# Nanobody mutations against a Burkholderiaceae membrane protein

The target is a membrane protein from Burkholderiaceae.

Target sequence: MPLRSLLRRAANCALAGAIGLAAAPAFARPGIDGVRFDPARTVRYQCDEGKQLTVRYFNSTDNQIAILRLDGKPLLFVSVLTGSGARYAHGAHLWITKGDEGMLEDLTKGENAPPVYANCRAVK

Starting nanobody, with both chains numbered sequentially: QVQLVESGGGLVQAGGSLRLSCTASGYNISDDTMAWYRQAPGKERELVAAIIGDDYRVYADSVKGRFTISRDNTKNTVSLQMDSLKPEDTAVYYCNARGDFRGSPAQYKFWGQGTQVTVSS

Predicted complex (target, then binder):
Amino acid sequence: MPLRSLLRRAANCALAGAIGLAAAPAFARPGIDGVRFDPARTVRYQCDEGKQLTVRYFNSTDNQIAILRLDGKPLLFVSVLTGSGARYAHGAHLWITKGDEGMLEDLTKGENAPPVYANCRAVK
Amino acid sequence: QVQLVESGGGLVQAGGSLRLSCTASGYNISDDTMAWYRQAPGKERELVAAIIGDDYRVYADSVKGRFTISRDNTKNTVSLQMDSLKPEDTAVYYCNARGDFRGSPAQYKFWGQGTQVTVSS
């Protein structure tokens, strides 16, 4: 149940914040054991073979995570060090981005297997 | 030209240990995902361990607690310490670099030639 209260959403628009409802305590940022994140940044990607992937990025001062829905299940990916772009891992899955491009790899796949989501590009 | 060269394989008794090393030339591993895969006769190549970035490590369930992957960026080397070896660990072990985000990942996967590990009962 931990993160459900983050509800709603409304990212940018909410900045007008006028109304909301407010209150959900706008001050109740999502958090885990003292790590508090800014509101999620949601990016939708269009990938090869007609696949689409929605990624929600959460950042704090020292922490970065991404939530990806794979097969209907939200999975938490943690940021890992990379030379350029960004890289996030969950188990043997690796979400790699640079600019508005991305790909999802599964390290358990054999030699020459294509990415699970290939040639992803962020859409408006 | 990228080369990955494995070493440290050999014959060992069950319960023993080996340390595999993979040294890269023509390629800087510090920015990459490095992994060890293995292939036993008649089986598909399978992931054994991967190190992603500096400190994110992934292990196959069959080797957790027994194998440790590590990276030494100053020597451009990734290693696999294998303890408590079992006969089912017998395989050719391959070092792999998965490449950075530059087009198709398959175009940037590099493999070593493999090193044989044989664990006798």
């Amino acid at each position: 149940m931990p993160l459900r209260s983050l509800l709603r959403r409304a990212a940018n628009c909410a900045l007008a914040g006028a109304i909301g409802l407010a209150a959900a305590p706008a001050f109740a940022r999502p958090g885990i054991d003292g790590v508090r994140f800014d509101p999620a940044r949601t990016v939708r990607y269009q990938c090869d073979e007609g696949k689409q992937l929605t990624v929600r990025y959460f950042n704090s001062t020292d922490n970065q995570i991404a939530i990806l829905r794979l097969d209907g299940k939200p999975l938490l990916f943690v940021s890992v060090l990379t030379g350029s772009g960004a890289r996030y891992a969950h188990g043997a899955h690796l979400w790699i981005t640079k600019g508005d491009e991305g790909m999802l790899e599964d390290l358990t796949k054999g030699e020459n297997a294509p990415p699970v989501y290939a040639n992803c590009r962020a859409v408006k | 030209q990228v080369q990955l060269v494995e070493s440290g394989g050999g014959l060992v008794q069950a319960g023993g240990s080996l340390r595999l090393s993979c040294t890269a030339s023509g390629y800087n591993i510090s920015d990459d995902t490095m992994a060890w895969y293995r292939q036993a006769p008649g089986k598909e190549r399978e992931l054994v361990a991967a190190i992603i970035g500096d400190d994110y490590r992934v292990y196959a369930d069959s080797v957790k607690g027994r194998f440790t992957i590590s990276r030494d960026n100053t020597k451009n080397t990734v290693s696999l310490q294998m303890d408590s070896l079992k006969p089912e660990d017998t395989a050719v072990y391959y070092c792999n670099a998965r490449g950075d985000f530059r087009g198709s990942p398959a175009q940037y996967k590099f493999w070593g030639q493999g090193t044989q590990v044989t664990v006798s009962s």

All structures and binding outcomes here were computed, with no affinity measurements behind them.

## Thr33Val

The binder's Thr33, in CDR1, lay against target Leu94 and Leu107. Introducing Thr33Val raised the predicted affinity, and this variant became the working design. Valine kept Leu107 and contacted target Arg87 in place of Leu94. Swapping a hydroxyl for a methyl probably suited this largely nonpolar patch.

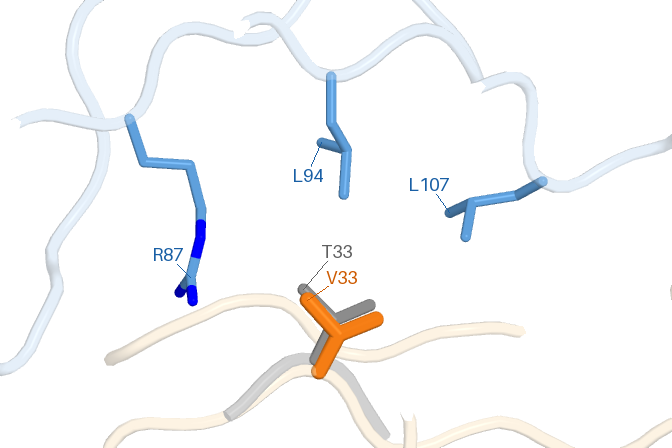
Thr33Val beside target Arg87, Leu94 and Leu107, with the old side chain gray, the new one orange and target residues blue. Here and below, any dashes link polar atoms that lie close in one sampled model; the text counts only contacts that most of the models share.

## Gly53Phe

Gly53, in CDR2, only grazed target Leu81. The modelled interface after Gly53Phe was less stable. The ring reached target Val80, but the binder shifted, and its residues 31, 33 and 56 each lost a contact. There may have been too little room for a side chain.

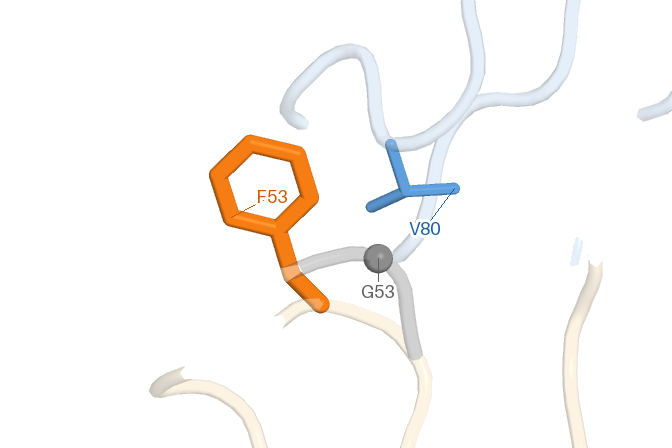
Gly53Phe near target Val80, with the old binder laid onto the new pose.

## Arg98Asp + Lys109Ile

In CDR3, Arg98 formed a salt bridge with target Glu105 and touched Leu107, while Lys109 hydrogen-bonded to the backbone of target Glu111. Together the mutations greatly weakened predicted binding. No reliable binding arrangement emerged. Losing two positive charges near target glutamates was a likely cause, though neither mutation was isolated.

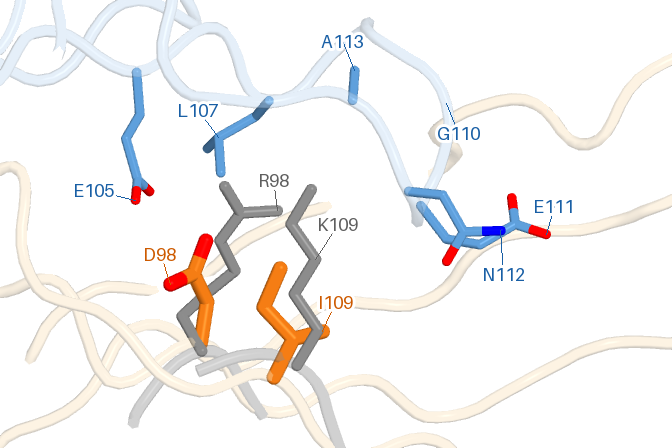
Arg98Asp + Lys109Ile laid onto the earlier pose, near target Glu105, Leu107 and Glu111.

## Gly53Pro

Gly53 still had only its faint contact with target Leu81. Given Gly53Pro, the binder was expected to bind far worse. It could not be placed with confidence. With phenylalanine also disfavored, this position may need glycine's small size or backbone freedom.

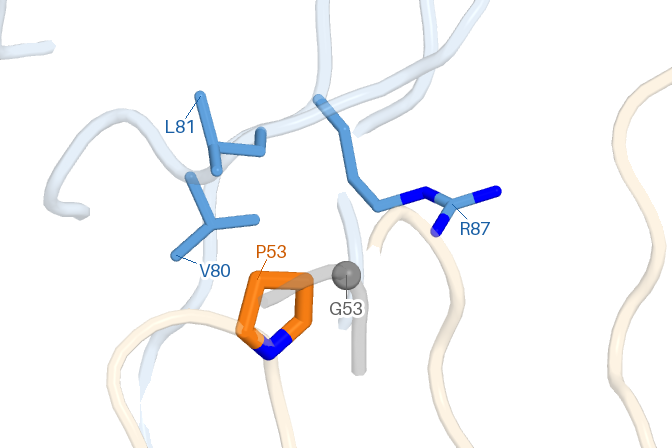
Gly53Pro near target Val80, Leu81 and Arg87.

## Val58Ala

Val58, in CDR2, rested on the target loop at Gly91 and Ala92. Introducing Val58Ala lowered the predicted affinity. Alanine hardly reached either residue, suggesting that valine's two methyl groups filled useful space.

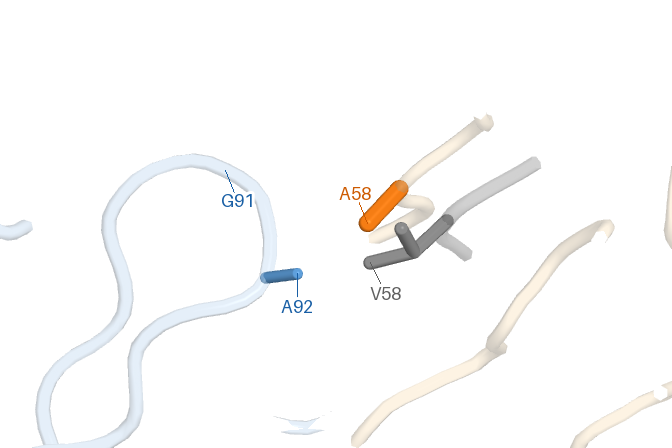
Val58Ala beside target Gly91 and Ala92.

## Phe101Tyr

Phe101, in CDR3, covered target Ile96, Lys98, Glu101, Gly102 and Met103. The modelled interface after Phe101Tyr was about as stable as before, and the working design stayed unchanged. Tyrosine retained only Ile96 and Met103, which may have been the contacts that mattered most.

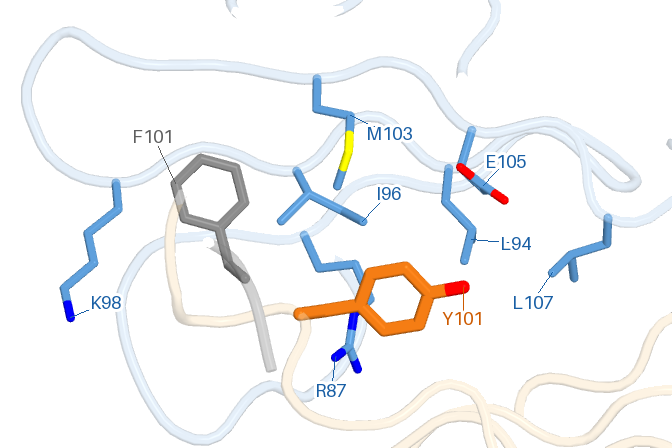
Phe101Tyr with target residues including Ile96, Lys98 and Met103.

## Tyr56Trp + Val58Ala

Tyr56, in CDR2, touched target Val80 and Ala89 and hydrogen-bonded to the Gly91 backbone, while Val58 touched target Gly91 and Ala92. The pair greatly weakened predicted binding. Tryptophan kept tyrosine's contacts and added target Val78 and His90, while alanine only brushed Gly91. Val58Ala alone had cost less, so tryptophan probably added a penalty that its contacts did not explain.

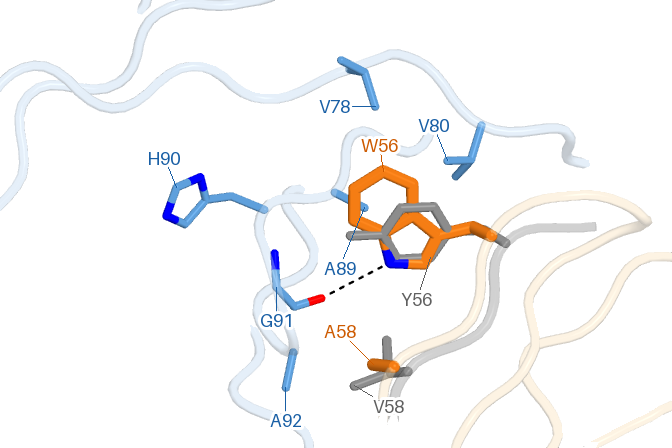
Tyr56Trp + Val58Ala against target Val78, Val80 and Ala89 through Ala92.

## Arg98Glu

The binder's Arg98 paired with target Glu105 and leaned on Leu107. With Arg98Glu, the binder was expected to bind far worse. No dependable pose was found. As in the aspartate variant, the mutation replaced a salt bridge with like charges that probably repelled each other, and this time no second mutation was involved.

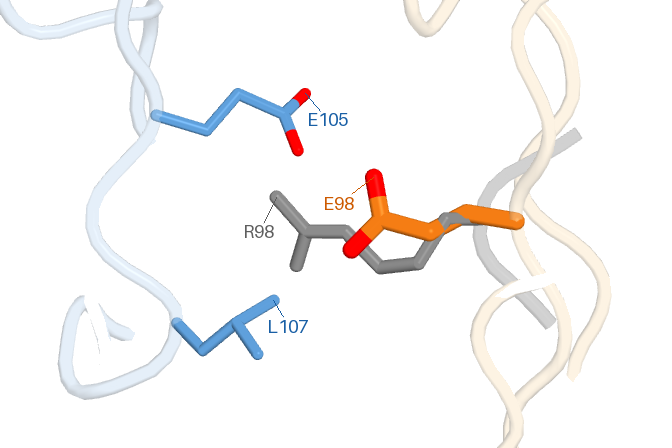
Arg98Glu near target Glu105 and Leu107.

## Asp31Thr

Asp31, in CDR1, touched target Gly83, and its backbone hydrogen-bonded to target Arg87. Introducing Asp31Thr raised the predicted affinity, and the mutation joined the working design. Threonine kept both interactions and added target Leu81 and Thr82, while binder Ile52 also gained Leu81. A neutral, branched side chain plausibly fitted this loop better than a carboxylate.

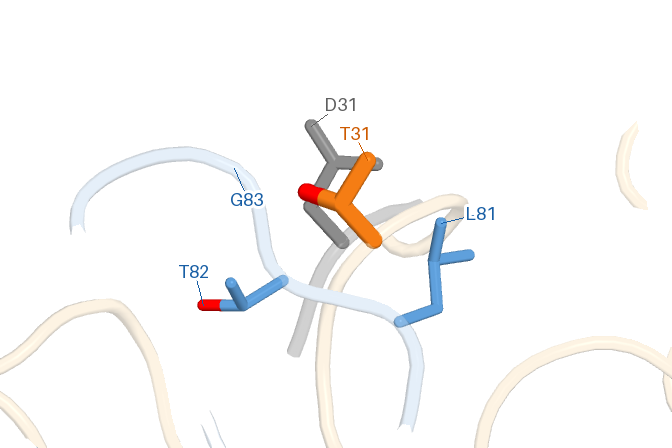
Asp31Thr against target Leu81, Thr82 and Gly83.

## Phe101Leu + Arg102Pro

Phe101 spanned target Ile96, Lys98 and Glu101 through Met103, whereas its neighbor Arg102 had no consistent partner. The modelled interface after both mutations was much less stable. Leucine only skimmed target Ser84 and Lys98, proline moved against Ile96 and Lys98, and binder Tyr108 lost its hold on target Met103 and Glu105. Losing the ring, reshaping CDR3 or both could have been responsible.

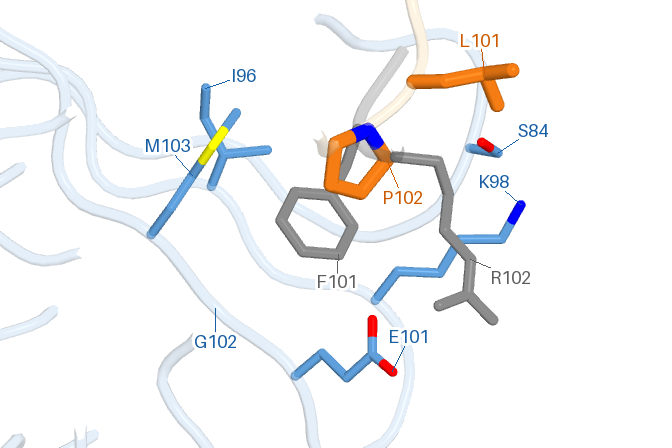
Phe101Leu + Arg102Pro with target Ser84, Ile96, Lys98 and Glu101 through Met103.

## Phe101Tyr + Gly103Pro

Phe101 sat on the same target patch, and Gly103, also in CDR3, made no lasting contact. This pair strengthened predicted binding, and both mutations were carried forward. Tyrosine touched target Lys98 and Glu101 through Met103, and binder Asp100 gained a hydrogen bond to the backbone of target Gly83. Proline found no steady partner but may have stiffened the loop helpfully. Tyrosine alone had been neutral in an earlier background, which pointed to proline or the combination.

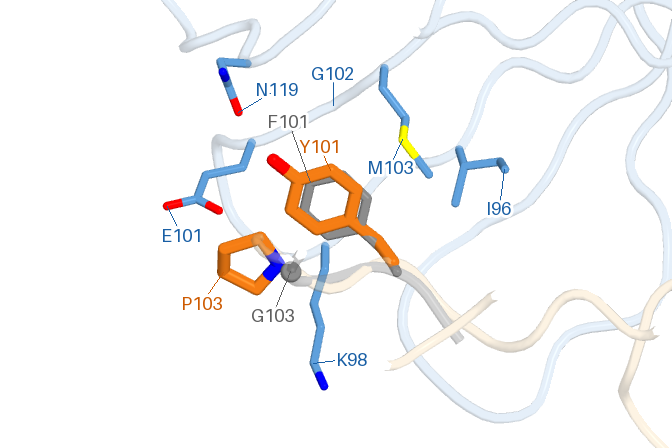
Phe101Tyr + Gly103Pro with target Ile96, Lys98, Glu101 through Met103, and Asn119.

## Asp100Glu

Asp100, in CDR3, hydrogen-bonded to target Thr82, Gly83 and Ser84 and formed a salt bridge with Arg87. Given Asp100Glu, the binder was expected to bind worse. Glutamate kept a hydrogen bond to Ser84 but paired with target Lys98 instead of Arg87. The extra methylene probably carried the carboxylate out of the network that aspartate fitted.

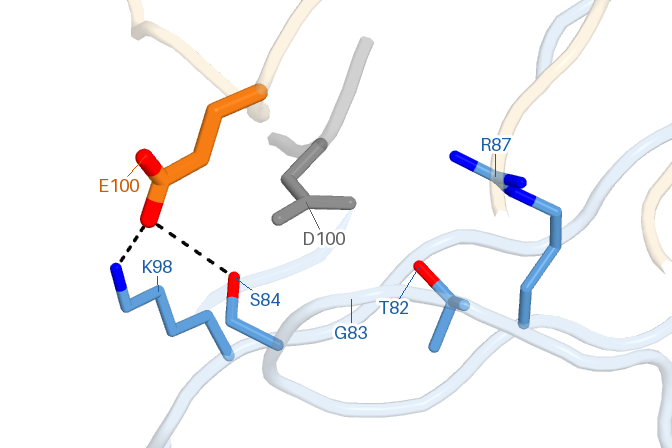
Asp100Glu among target Thr82, Gly83, Ser84, Arg87 and Lys98.

## Asp32Ala + Arg102Ser

Asp32, in CDR1, made only marginal contact with target Arg87, and Arg102 now lay close to the similarly charged target Lys98. Introducing both mutations raised the predicted affinity, and both entered the working design. Alanine remained at the fringe of Arg87, and serine just reached target Met103. Relief of charge repulsion was a plausible reason, although Asp32Ala could also have contributed.

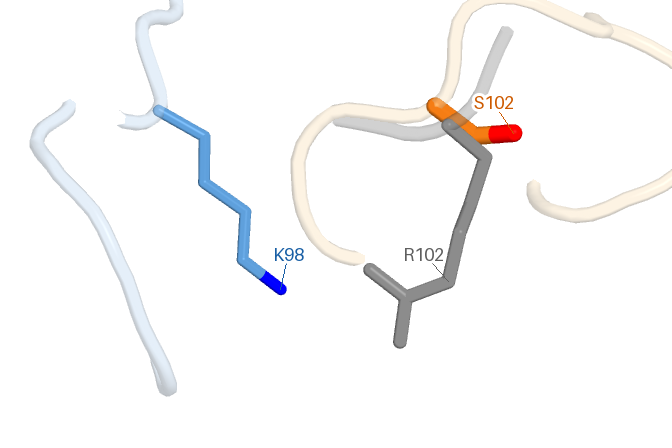
Arg102Ser near target Lys98.

## Tyr56Phe + Asp100Glu

Tyr56 touched target Val78, Val80 and Ala89 and hydrogen-bonded to the Gly91 backbone, while Asp100 held target Thr82 through Ser84 and Arg87. The modelled interface after this pair was less stable. Phenylalanine, lacking the hydroxyl, kept only the two valines, and binder Val58 lost its contacts. Glutamate again gave up Thr82 and Arg87. Since Asp100Glu had already been unfavorable alone, the cost of Tyr56Phe remained uncertain.

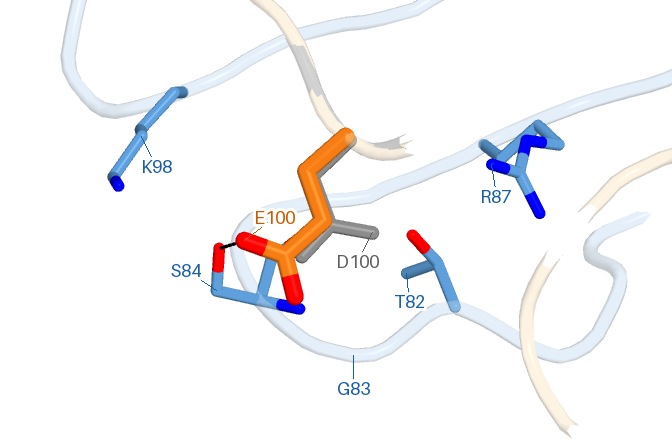
Asp100Glu in the double mutant, with target Thr82, Gly83, Ser84, Arg87 and Lys98.

## Gly99Leu + Pro103Ser

In CDR3, Gly99 hydrogen-bonded to target Arg87 through its backbone, and Pro103 lightly touched target Asn119. The pair left predicted binding essentially unchanged and was not adopted. Leucine preserved the backbone bond, and serine had no regular contact. Binder Asp100 lost its salt bridge to Arg87, so the contacts did not fully explain the neutral result.

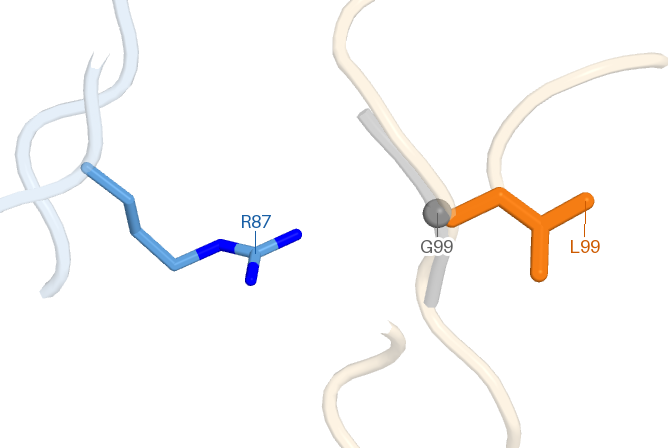
Gly99Leu beside target Arg87.

## Tyr108Phe

Tyr108, in CDR3, touched target Met103 and Glu105 and hydrogen-bonded to the latter. With Tyr108Phe, the binder was expected to bind no differently, so tyrosine stayed. Phenylalanine kept only Met103, suggesting that the hydroxyl's bond added little.

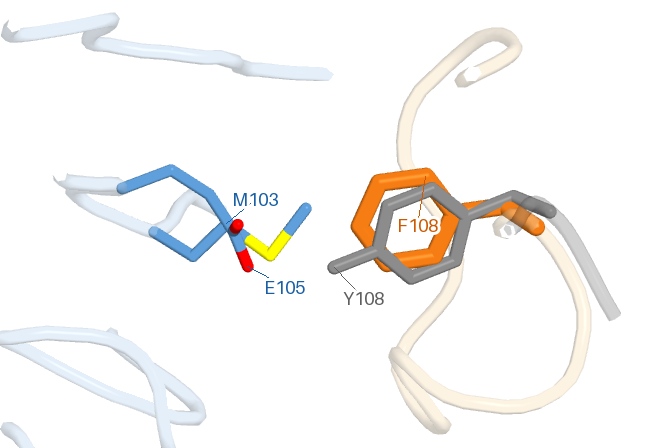
Tyr108Phe beside target Met103 and Glu105.

## The final design and what this target wants

The best design carried Asp31Thr + Asp32Ala + Thr33Val + Phe101Tyr + Arg102Ser + Gly103Pro. It had a confidently modelled interface and was predicted to bind far better than the starting nanobody.

Final sequence: QVQLVESGGGLVQAGGSLRLSCTASGYNISTAVMAWYRQAPGKERELVAAIIGDDYRVYADSVKGRFTISRDNTKNTVSLQMDSLKPEDTAVYYCNARGDYSPSPAQYKFWGQGTQVTVSS

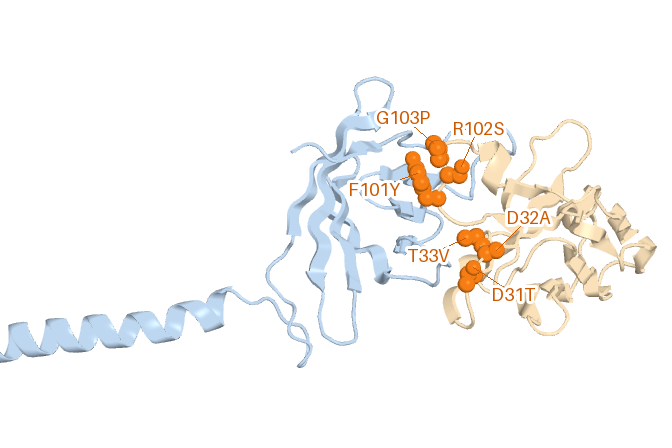
The final complex, with the target pale blue, the binder pale orange and side chains that differ from the start as orange spheres.

The predictions favored two charged anchors on the binder: Arg98 facing target Glu105, and the short Asp100 between target Arg87 and the Thr82 to Ser84 loop. Around them, they favored compact, branched side chains, with Thr31 at target Leu81, Val33 at Leu94 and Leu107, and Val58 at Gly91 and Ala92.

Aromatic rings covered the flanking patches. The best models had Tyr56 near target Val80 and Gly91, and either phenylalanine or tyrosine served at binder positions 101 and 108, near target Met103. Ala32, Ser102 and Pro103 were favored only as parts of pairs. Binder Ile52 and framework residues Tyr37, Arg45, Leu47 and Trp111 also lined the interface but were never varied.

The predictions argued against an acid at binder position 98, replacing Gly53, lengthening Asp100 and trimming Val58. More tentatively, they discouraged tryptophan at 56, leucine at 101 combined with proline at 102, and a positive charge beside target Lys98.